Q: The target is PraB, the Pseudomonas protein activator of alkane oxidation: MKSFKTLVSLSALVVCMGAASMANAYSFNPKVTGGTPFSGTGTLVAKSPTSNNLNVTCSLSVTGSIDAAGNASILTAATTGGGLCALPTITGLPWPVVPTGLSTVRVDNVGYNLPAVFPFPKSTCGLTSINGSFTPGASASLGFTNQALAGSCTITSLTITTSGATITITNP

The starting nanobody, numbered sequentially, is: QVQLQESGGGLVQPGGSLRLSCAASGDVSSILLIGWYRQSPGKQRELVATILDQEIKYHVYSVKGRFTISRENAKNAWYLQMNSLKPEDTGVYYCHALTDSFRESWGQGTQVTVSS

Predicted structure:
């Protein structure tokens, strides 16, 4: 069969595909059996139909973990700061935190709901992936700017500074 | 619990202005929303304007452009500035508070009378 000798020549094509497939995805450190917990605090500036598309500034607290393979998730999230900041129900948790480069991340399934507060309508924000920056270290940080969410919602600014672990991203 | 006291009502001619004040006491840090309602003779109490949080405002169509709800952060006080008053604005004006646990409080009302 002529195609079988061509398949031997396809070893170079397989090597090319193998080289592309040998590029590992970025992952987080540390990679410890049983996982590595972390906590974080920050500031959320967001707008929604309930806020009549005006920015509301809330404090944010999160907890999360990095598993033994270097996969990170946000497990809990809560807002404080009075007013509308007392009302959100956070949705989509746990949120995967995916490194997309040495200084970039994506957080998946980000969402929250606000009840209607007559005459202002309810908000169903997300679930949506958001893209932002990452700064490694013992106080590693995430930053997001002008991220649109489903439901006519916007994260105008979100910053999270972590503690409890030294967090870095590993090259593929 | 939140307690509310209105002031600033009175008699005014058509085209005139009044400023209503609502002073809050008690658990004022829990206030999510302040609203102004009015009850005209023979009618049900109706929404006039609201302010959610600090600056998220709503005015009903019939008063939009004439009335402005506002907050005085340092004084735990809210205002309804009423300009270009019309006879149909006559009624008892009530301050309303909604807390972040969705409990309601009402003031006792202040009379506004617009007549020539």
């Amino acid at each position: 069969m002529k195609s079988f000798k061509t398949l031997v020549s396809l070893s170079a094509l397989v090597v090319c595909m193998g080289a592309a497939s040998m590029a590992n995805a970025y992952s987080f450190n540390p990679k410890v059996t049983g996982g590595t917990p972390f906590s974080g605090t920050g500031t959320l500036v967001a707008k929604s139909p309930t806020s009549n598309n005006l920015n509301v500034t809330c404090s944010l607290s999160v907890t999360g973990s990095i598993d033994a393979a270097g996969n990170a998730s946000i497990l809990t999230a809560a807002t404080t700061g009075g007013g509308l900041c007392a009302l959100p129900t956070i949705t989509g948790l746990p949120w995967p935190v995916v490194p997309t480069g040495l200084s970039t991340v994506r957080v998946d399934n980000v969402g929250y709901n606000l009840p209607a507060v007559f005459p202002f309508p309810k908000s169903t924000c997300g679930l949506t992936s958001i893209n932002g920056s990452f700064t490694p270290g013992a106080s590693a940080s995430l930053g997001f700017t002008n991220q649109a969410l489903a439901g006519s919602c916007t994260i105008t600014s979100l910053t999270i500074t972590t503690s409890g672990a030294t967090i870095t991203i590993t090259n593929p | 619990q939140v307690q509310l006291q209105e002031s600033g009502g009175g008699l005014v001619q058509p085209g005139g202005s009044l400023r209503l004040s609502c002073a809050a006491s008690g658990d004022v840090s829990s206030i999510l929303l302040i609203g102004w309602y009015r009850q005209s003779p023979g009618k049900q109490r109706e929404l006039v304007a609201t302010i959610l949080d600090q600056e998220i405002k709503y005015h009903v169509y019939s008063v939009k452009g004439r009335f402005t709800i506002s907050r005085e952060n340092a004084k735990n006080a809210w205002y309804l500035q009423m300009n270009s008053l019309k006879p149909e604005d006559t009624g008892v004006y009530y301050c309303h508070a909604l807390t972040d646990s969705f409990r309601e409080s009402w003031g006792q009302g202040t009379q506004v009378t617009v007549s020539s």

A: All structures and binding outcomes here are computed predictions, not measurements.

Q: Binder L52, in CDR2, rests against target L84 and F120. With L52D, would the binder hold on more firmly?

A: No, far less firmly, the prediction says. No reliable pose emerges, probably because a charged aspartate is costly to bury between nonpolar side chains.

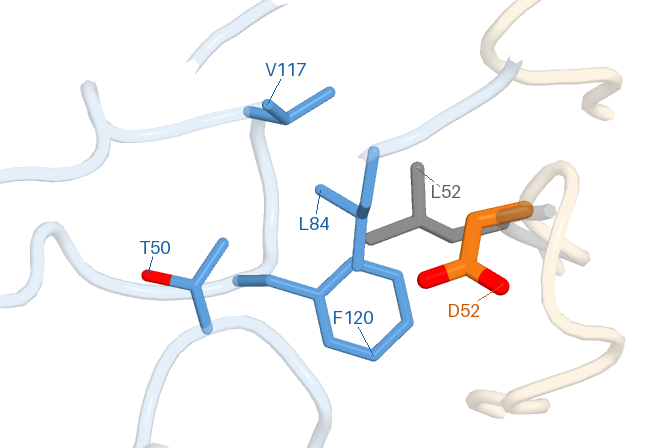
L52D overlaid on the baseline pose near target L84 and F120, with the old side chain gray, the new one orange and the target blue. Dashes in these pictures mark polar contacts in a single prediction; the text counts only contacts that most of the models share.

Q: Binder D100, in CDR3, only grazes target L87. Is binding better after L52W with D100M?

A: It's predicted to be much worse, with no convincing pose. Tryptophan may be too bulky beside target L84 and F120, though the two mutations can't be separated.

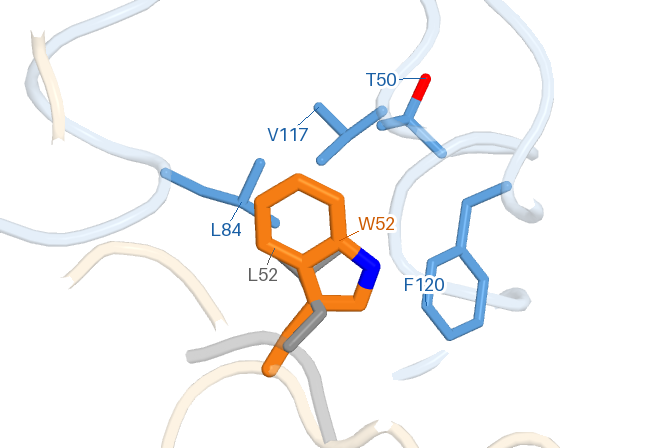
L52W overlaid on the baseline pose near target L84, V117 and F120.

Q: Binder L33, in CDR1, contacts target V117 and F120, while K57, in CDR2, brushes target N52 and F120. L33Q with K57T: gain, loss, or wash?

A: A predicted gain, and this becomes the baseline. Q33 trades the nonpolar contacts for a hydrogen bond to target F118's backbone, T57 stays peripheral, and binder T50 picks up target F120. Glutamine plausibly satisfies an exposed backbone group on the target loop, but K57T may contribute too.

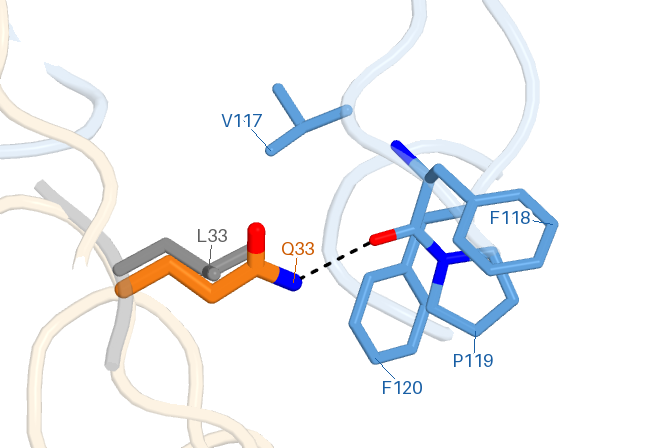
L33Q beside target V117, F118, P119 and F120.

Q: In CDR2, D53 touches target G83 and L84, hydrogen-bonding to the latter's backbone, and Y58 lies against target P119 and F120. Does D53E with Y58V improve on the baseline?

A: No, predicted binding declines sharply. The binder sits differently, with E53 on target L54 and V58 on target V117 and F120. Lengthening the acid, removing the ring, or both could unseat it.

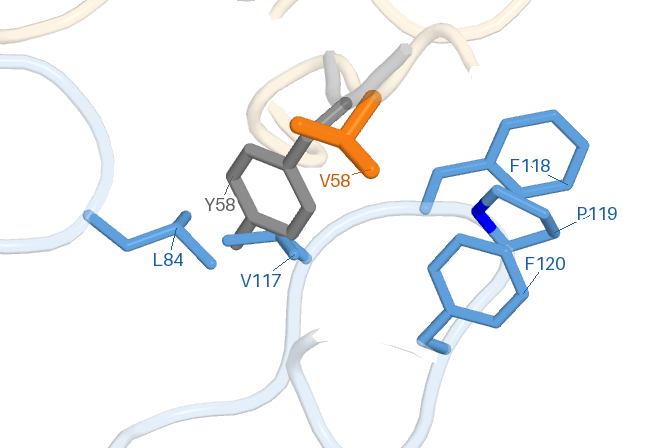
Y58V near target V117 and F120, with the baseline overlaid on the variant's pose.

Q: How does D100R, at that light contact with target L87, affect recognition?

A: Modelled recognition looks essentially the same, so D100 stays. R100 reaches target G83, and binder T57 gains a backbone hydrogen bond to target N52, but these additions bring no evident benefit.

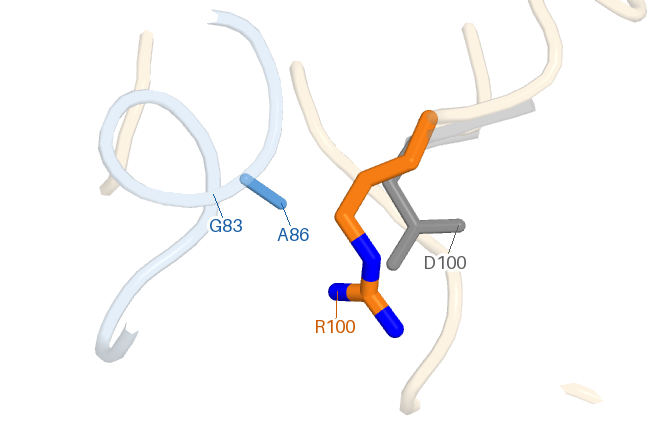
D100R beside target G83 and A86.

Q: Binder I56, in CDR2, nestles against target S51, L54 and F120, and D53 holds target G83 and L84. Does D53N with I56F leave binding unchanged?

A: No, computed binding goes down. N53 keeps the hydrogen bond but loses target G83, while F56 adds target V56 and L84. The ring may fit awkwardly despite touching more, or the lost charge may matter.

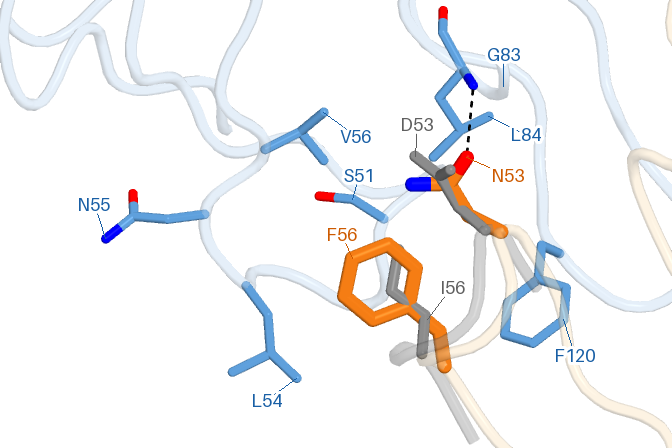
I56F and D53N among target S51, L54, V56, G83, L84 and F120.

Q: Binder L52 now touches target L84, V117 and F120, and F102, in CDR3, covers target L87, P115 and V117. Would L52F with F102A grip more firmly?

A: No, the predicted grip is far weaker. F52 adds target S51, but A102 makes no lasting contact. Binder L32 also loses target V117, and binder T50 loses target P119 and F120. Alanine probably uncovers a nonpolar patch, and F52 may crowd its neighbours; either could be responsible.

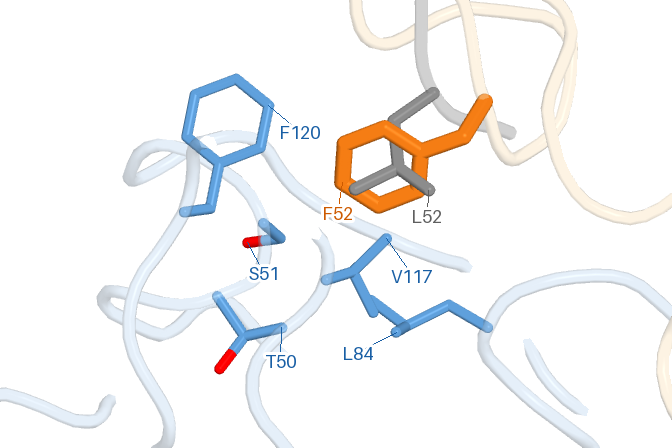
L52F among target S51, L84, V117 and F120.

Q: Is binding better after Y58V alone, replacing the ring that lies on target P119 and F120?

A: It's much worse in the prediction. The pose changes again, putting V58 against target V117 and F120, so this mutation is damaging even without D53E. Aromatic rings stack well on proline, which valine presumably can't imitate.

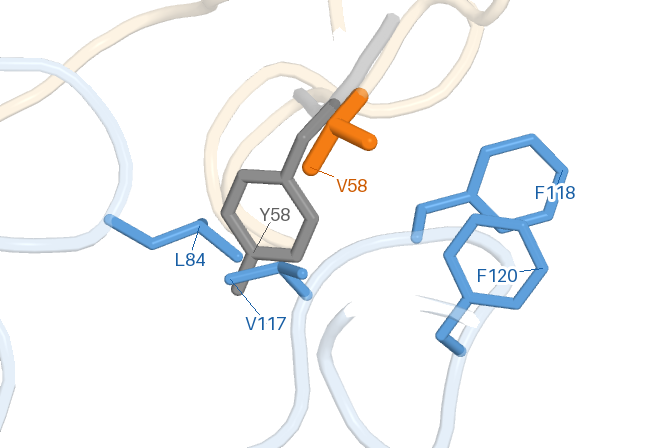
Y58V near target V117, F118 and F120, with the baseline overlaid on the variant's pose.

Q: Binder T50, in CDR2, also meets target P119 and F120. Is T50L a gain, loss, or wash?

A: A large predicted loss. The binder repositions, and L50 lands on target G83 and L84. The space beside the loop may be too tight for leucine.

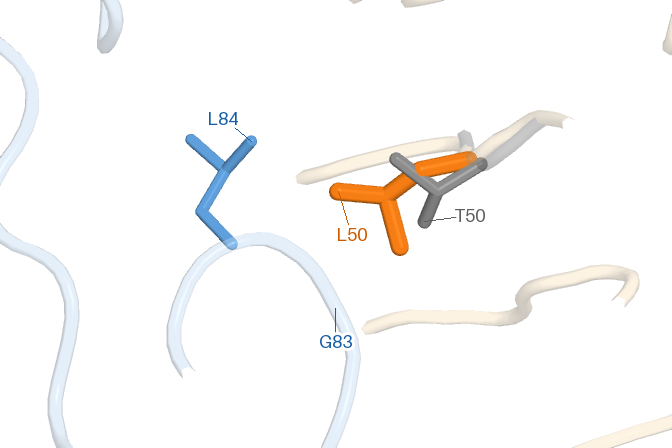
T50L near target G83 and L84, with the baseline overlaid on the variant's pose.

Q: L52Q changes the leucine between target L84, V117 and F120. Does it improve on the baseline?

A: No, modelled binding declines steeply, and no dependable pose appears. Even an uncharged polar group seems unwelcome in this greasy spot.

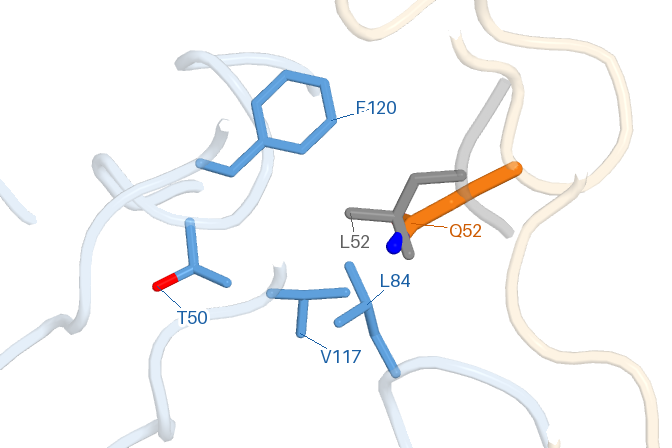
L52Q overlaid on the baseline pose near target L84, V117 and F120.

Q: What happens to recognition with L52G and Y58E, replacing that same leucine and the tyrosine on target P119 and F120?

A: Predicted recognition suffers badly, and the binder's placement is uncertain. Glycine removes a nonpolar side chain and glutamate puts charge where a ring was, so both probably hurt.

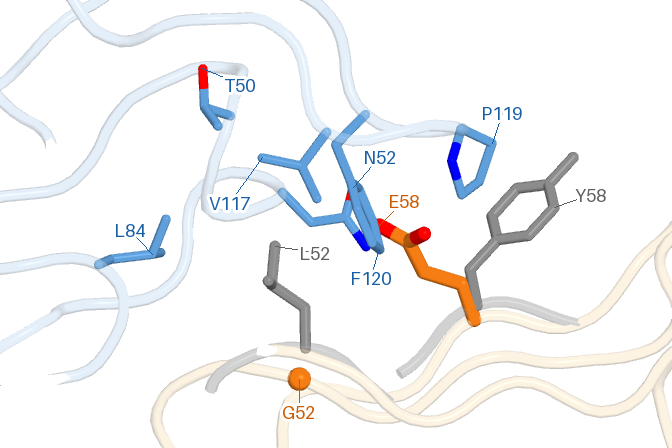
L52G and Y58E overlaid on the baseline pose near target L84, P119 and F120.

Q: Does D100L, replacing the aspartate that skims target L87, leave binding unchanged?

A: No, predicted binding goes up, and D100L joins the baseline. L100 settles against target G83, and binder T57 gains the backbone hydrogen bond to target N52. Arginine makes the same contacts, so they don't explain the gain. Perhaps an uncharged, nonpolar side chain sits more comfortably against this helix.

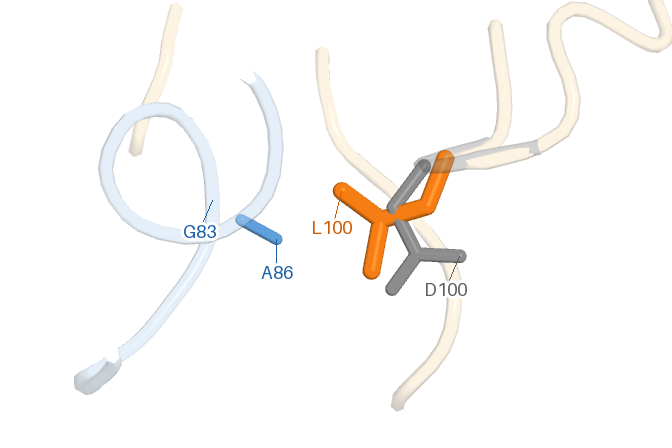
D100L beside target G83 and A86.

Q: Binder T57 now has that bond to target N52. Would T57E hold the target more firmly?

A: No, it's expected to hold about as firmly, so T57 stays. E57 loses the bond and only brushes target N52 and F120, suggesting that the bond contributes little.

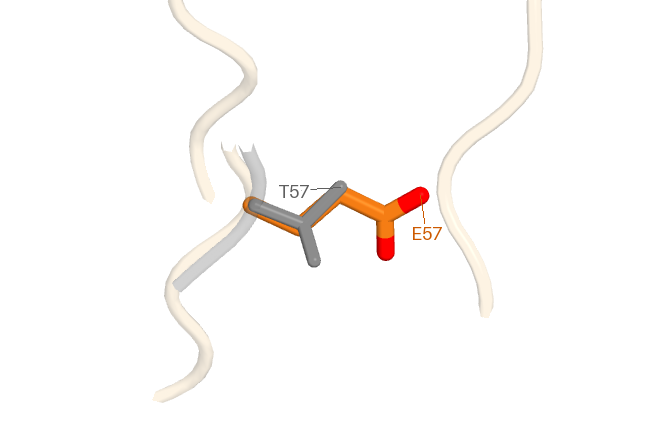
T57E, with no target residue close enough to draw.

Q: Binder L52 contacts target L84, V117 and F120, and Y58 contacts target P119 and F120. Is binding better after L52P with Y58L?

A: It's computed to be far worse, with no trustworthy pose. Staying nonpolar apparently isn't enough: proline may distort CDR2, and leucine lacks tyrosine's flat face.

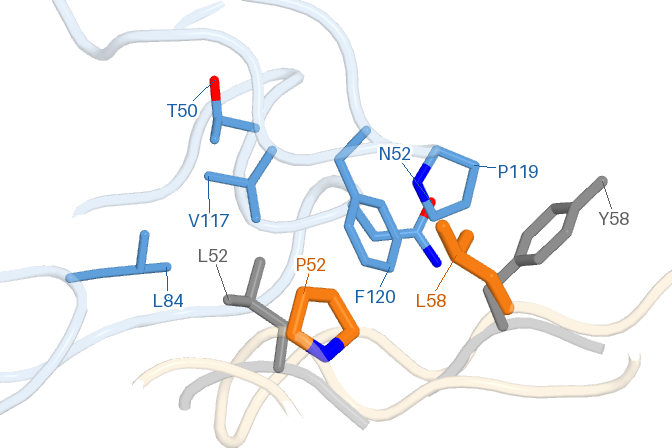
L52P and Y58L overlaid on the baseline pose near target L84, P119 and F120.

Q: And I56L, where isoleucine touches target S51, L54 and F120: gain, loss, or wash?

A: A predicted loss. L56 keeps only target S51, and binder T57 loses its bond to target N52. These side chains are isomers, so the position of the branch probably matters.

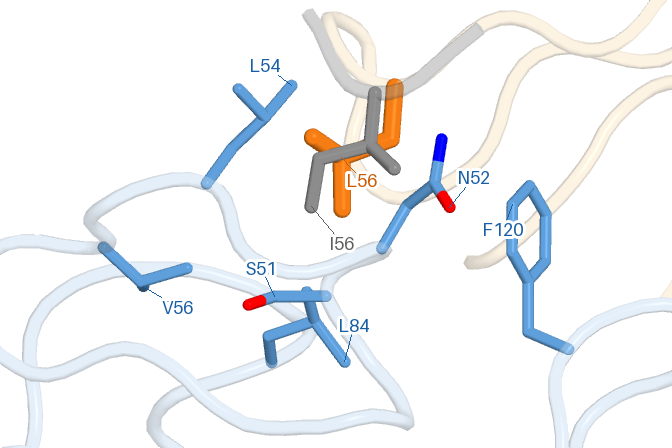
I56L near target S51, L54 and F120.

Q: Does I56Y, at those same three contacts, improve on the baseline?

A: No, predicted binding declines. Y56 keeps all three, adds target V56 and L84, and hydrogen-bonds to target N55's backbone, while binder T57 loses its bond. The contacts don't explain the decline well; isoleucine's compact shape may simply fit better.

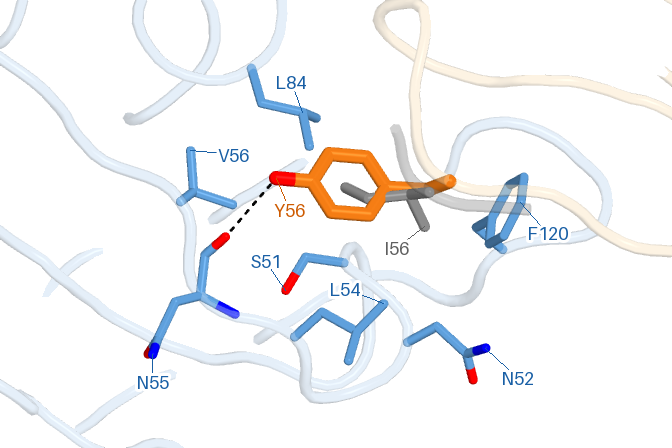
I56Y among target S51, L54, N55, V56, L84 and F120.

Q: How does T50M, replacing the binder threonine against target P119 and F120, affect recognition?

A: Modelled recognition suffers greatly. M50 keeps both contacts, but binder framework residue L47 loses target P119, and binder T57 loses its bond. As with leucine, extra bulk is the likely problem.

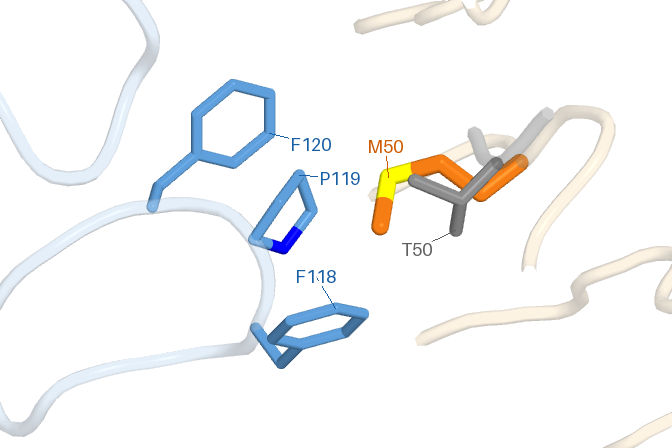
T50M beside target F118, P119 and F120.

Q: Binder I56 and Y58 together span target S51, L54, P119 and F120. Does I56N with Y58M leave binding unchanged?

A: No, computed binding falls a long way. In an altered pose, N56 has no stable contact and M58 touches target S51 and F120. The pair probably dismantles the close nonpolar fit around target F120.

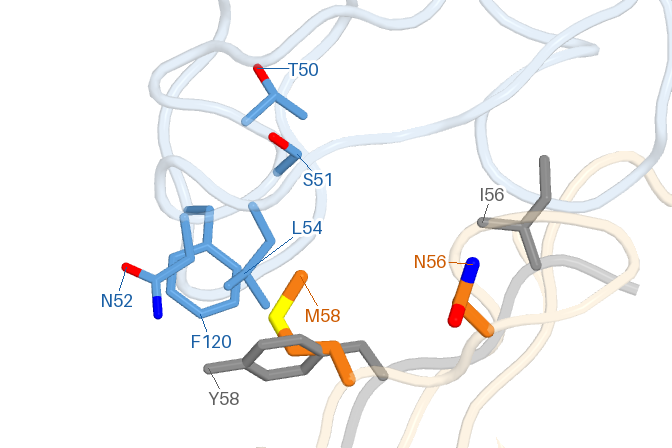
I56N and Y58M near target S51, L54 and F120, with the baseline overlaid on the variant's pose.

Q: Which design comes out best overall?

A: The one carrying L33Q, K57T and D100L. It is predicted to bind far better than the start, with a confidently modelled interface.

Its sequence is: QVQLQESGGGLVQPGGSLRLSCAASGDVSSILQIGWYRQSPGKQRELVATILDQEITYHVYSVKGRFTISRENAKNAWYLQMNSLKPEDTGVYYCHALTLSFRESWGQGTQVTVSS

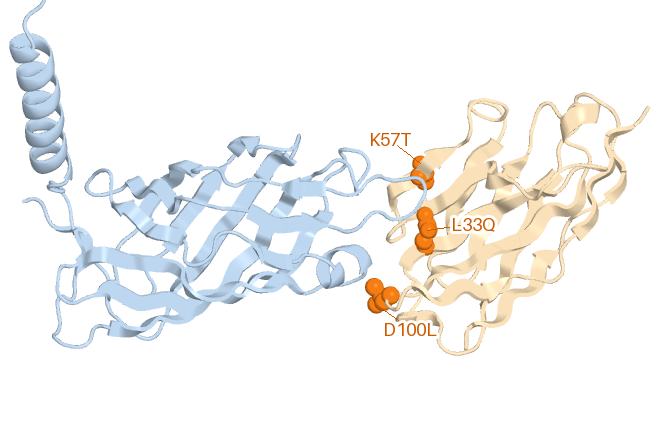
The final complex, with the target pale blue, the binder pale orange and the mutated side chains as orange spheres.

Q: What does this target want from a binder?

A: The predictions favor a closely fitted, mostly nonpolar surface against the target's P115 to F120 loop and the helix bearing G83, L84 and L87. Binder CDR2 carries much of it, surrounding target F120 with a small threonine at 50, leucine at 52, beta-branched isoleucine at 56 and aromatic tyrosine at 58. Binder L32, L47 and F102 extend that surface, and leucine at 100 is preferred to either charged residue tried.

Polar side chains appear to suit places where they can reach the target's backbone, as binder Q33 and D53 do, while position 57 looks tolerant. The predictions argue against polarity at 52, added bulk at 50, losing the ring at 58 and reshaping 56, even when the replacement touches more of the target.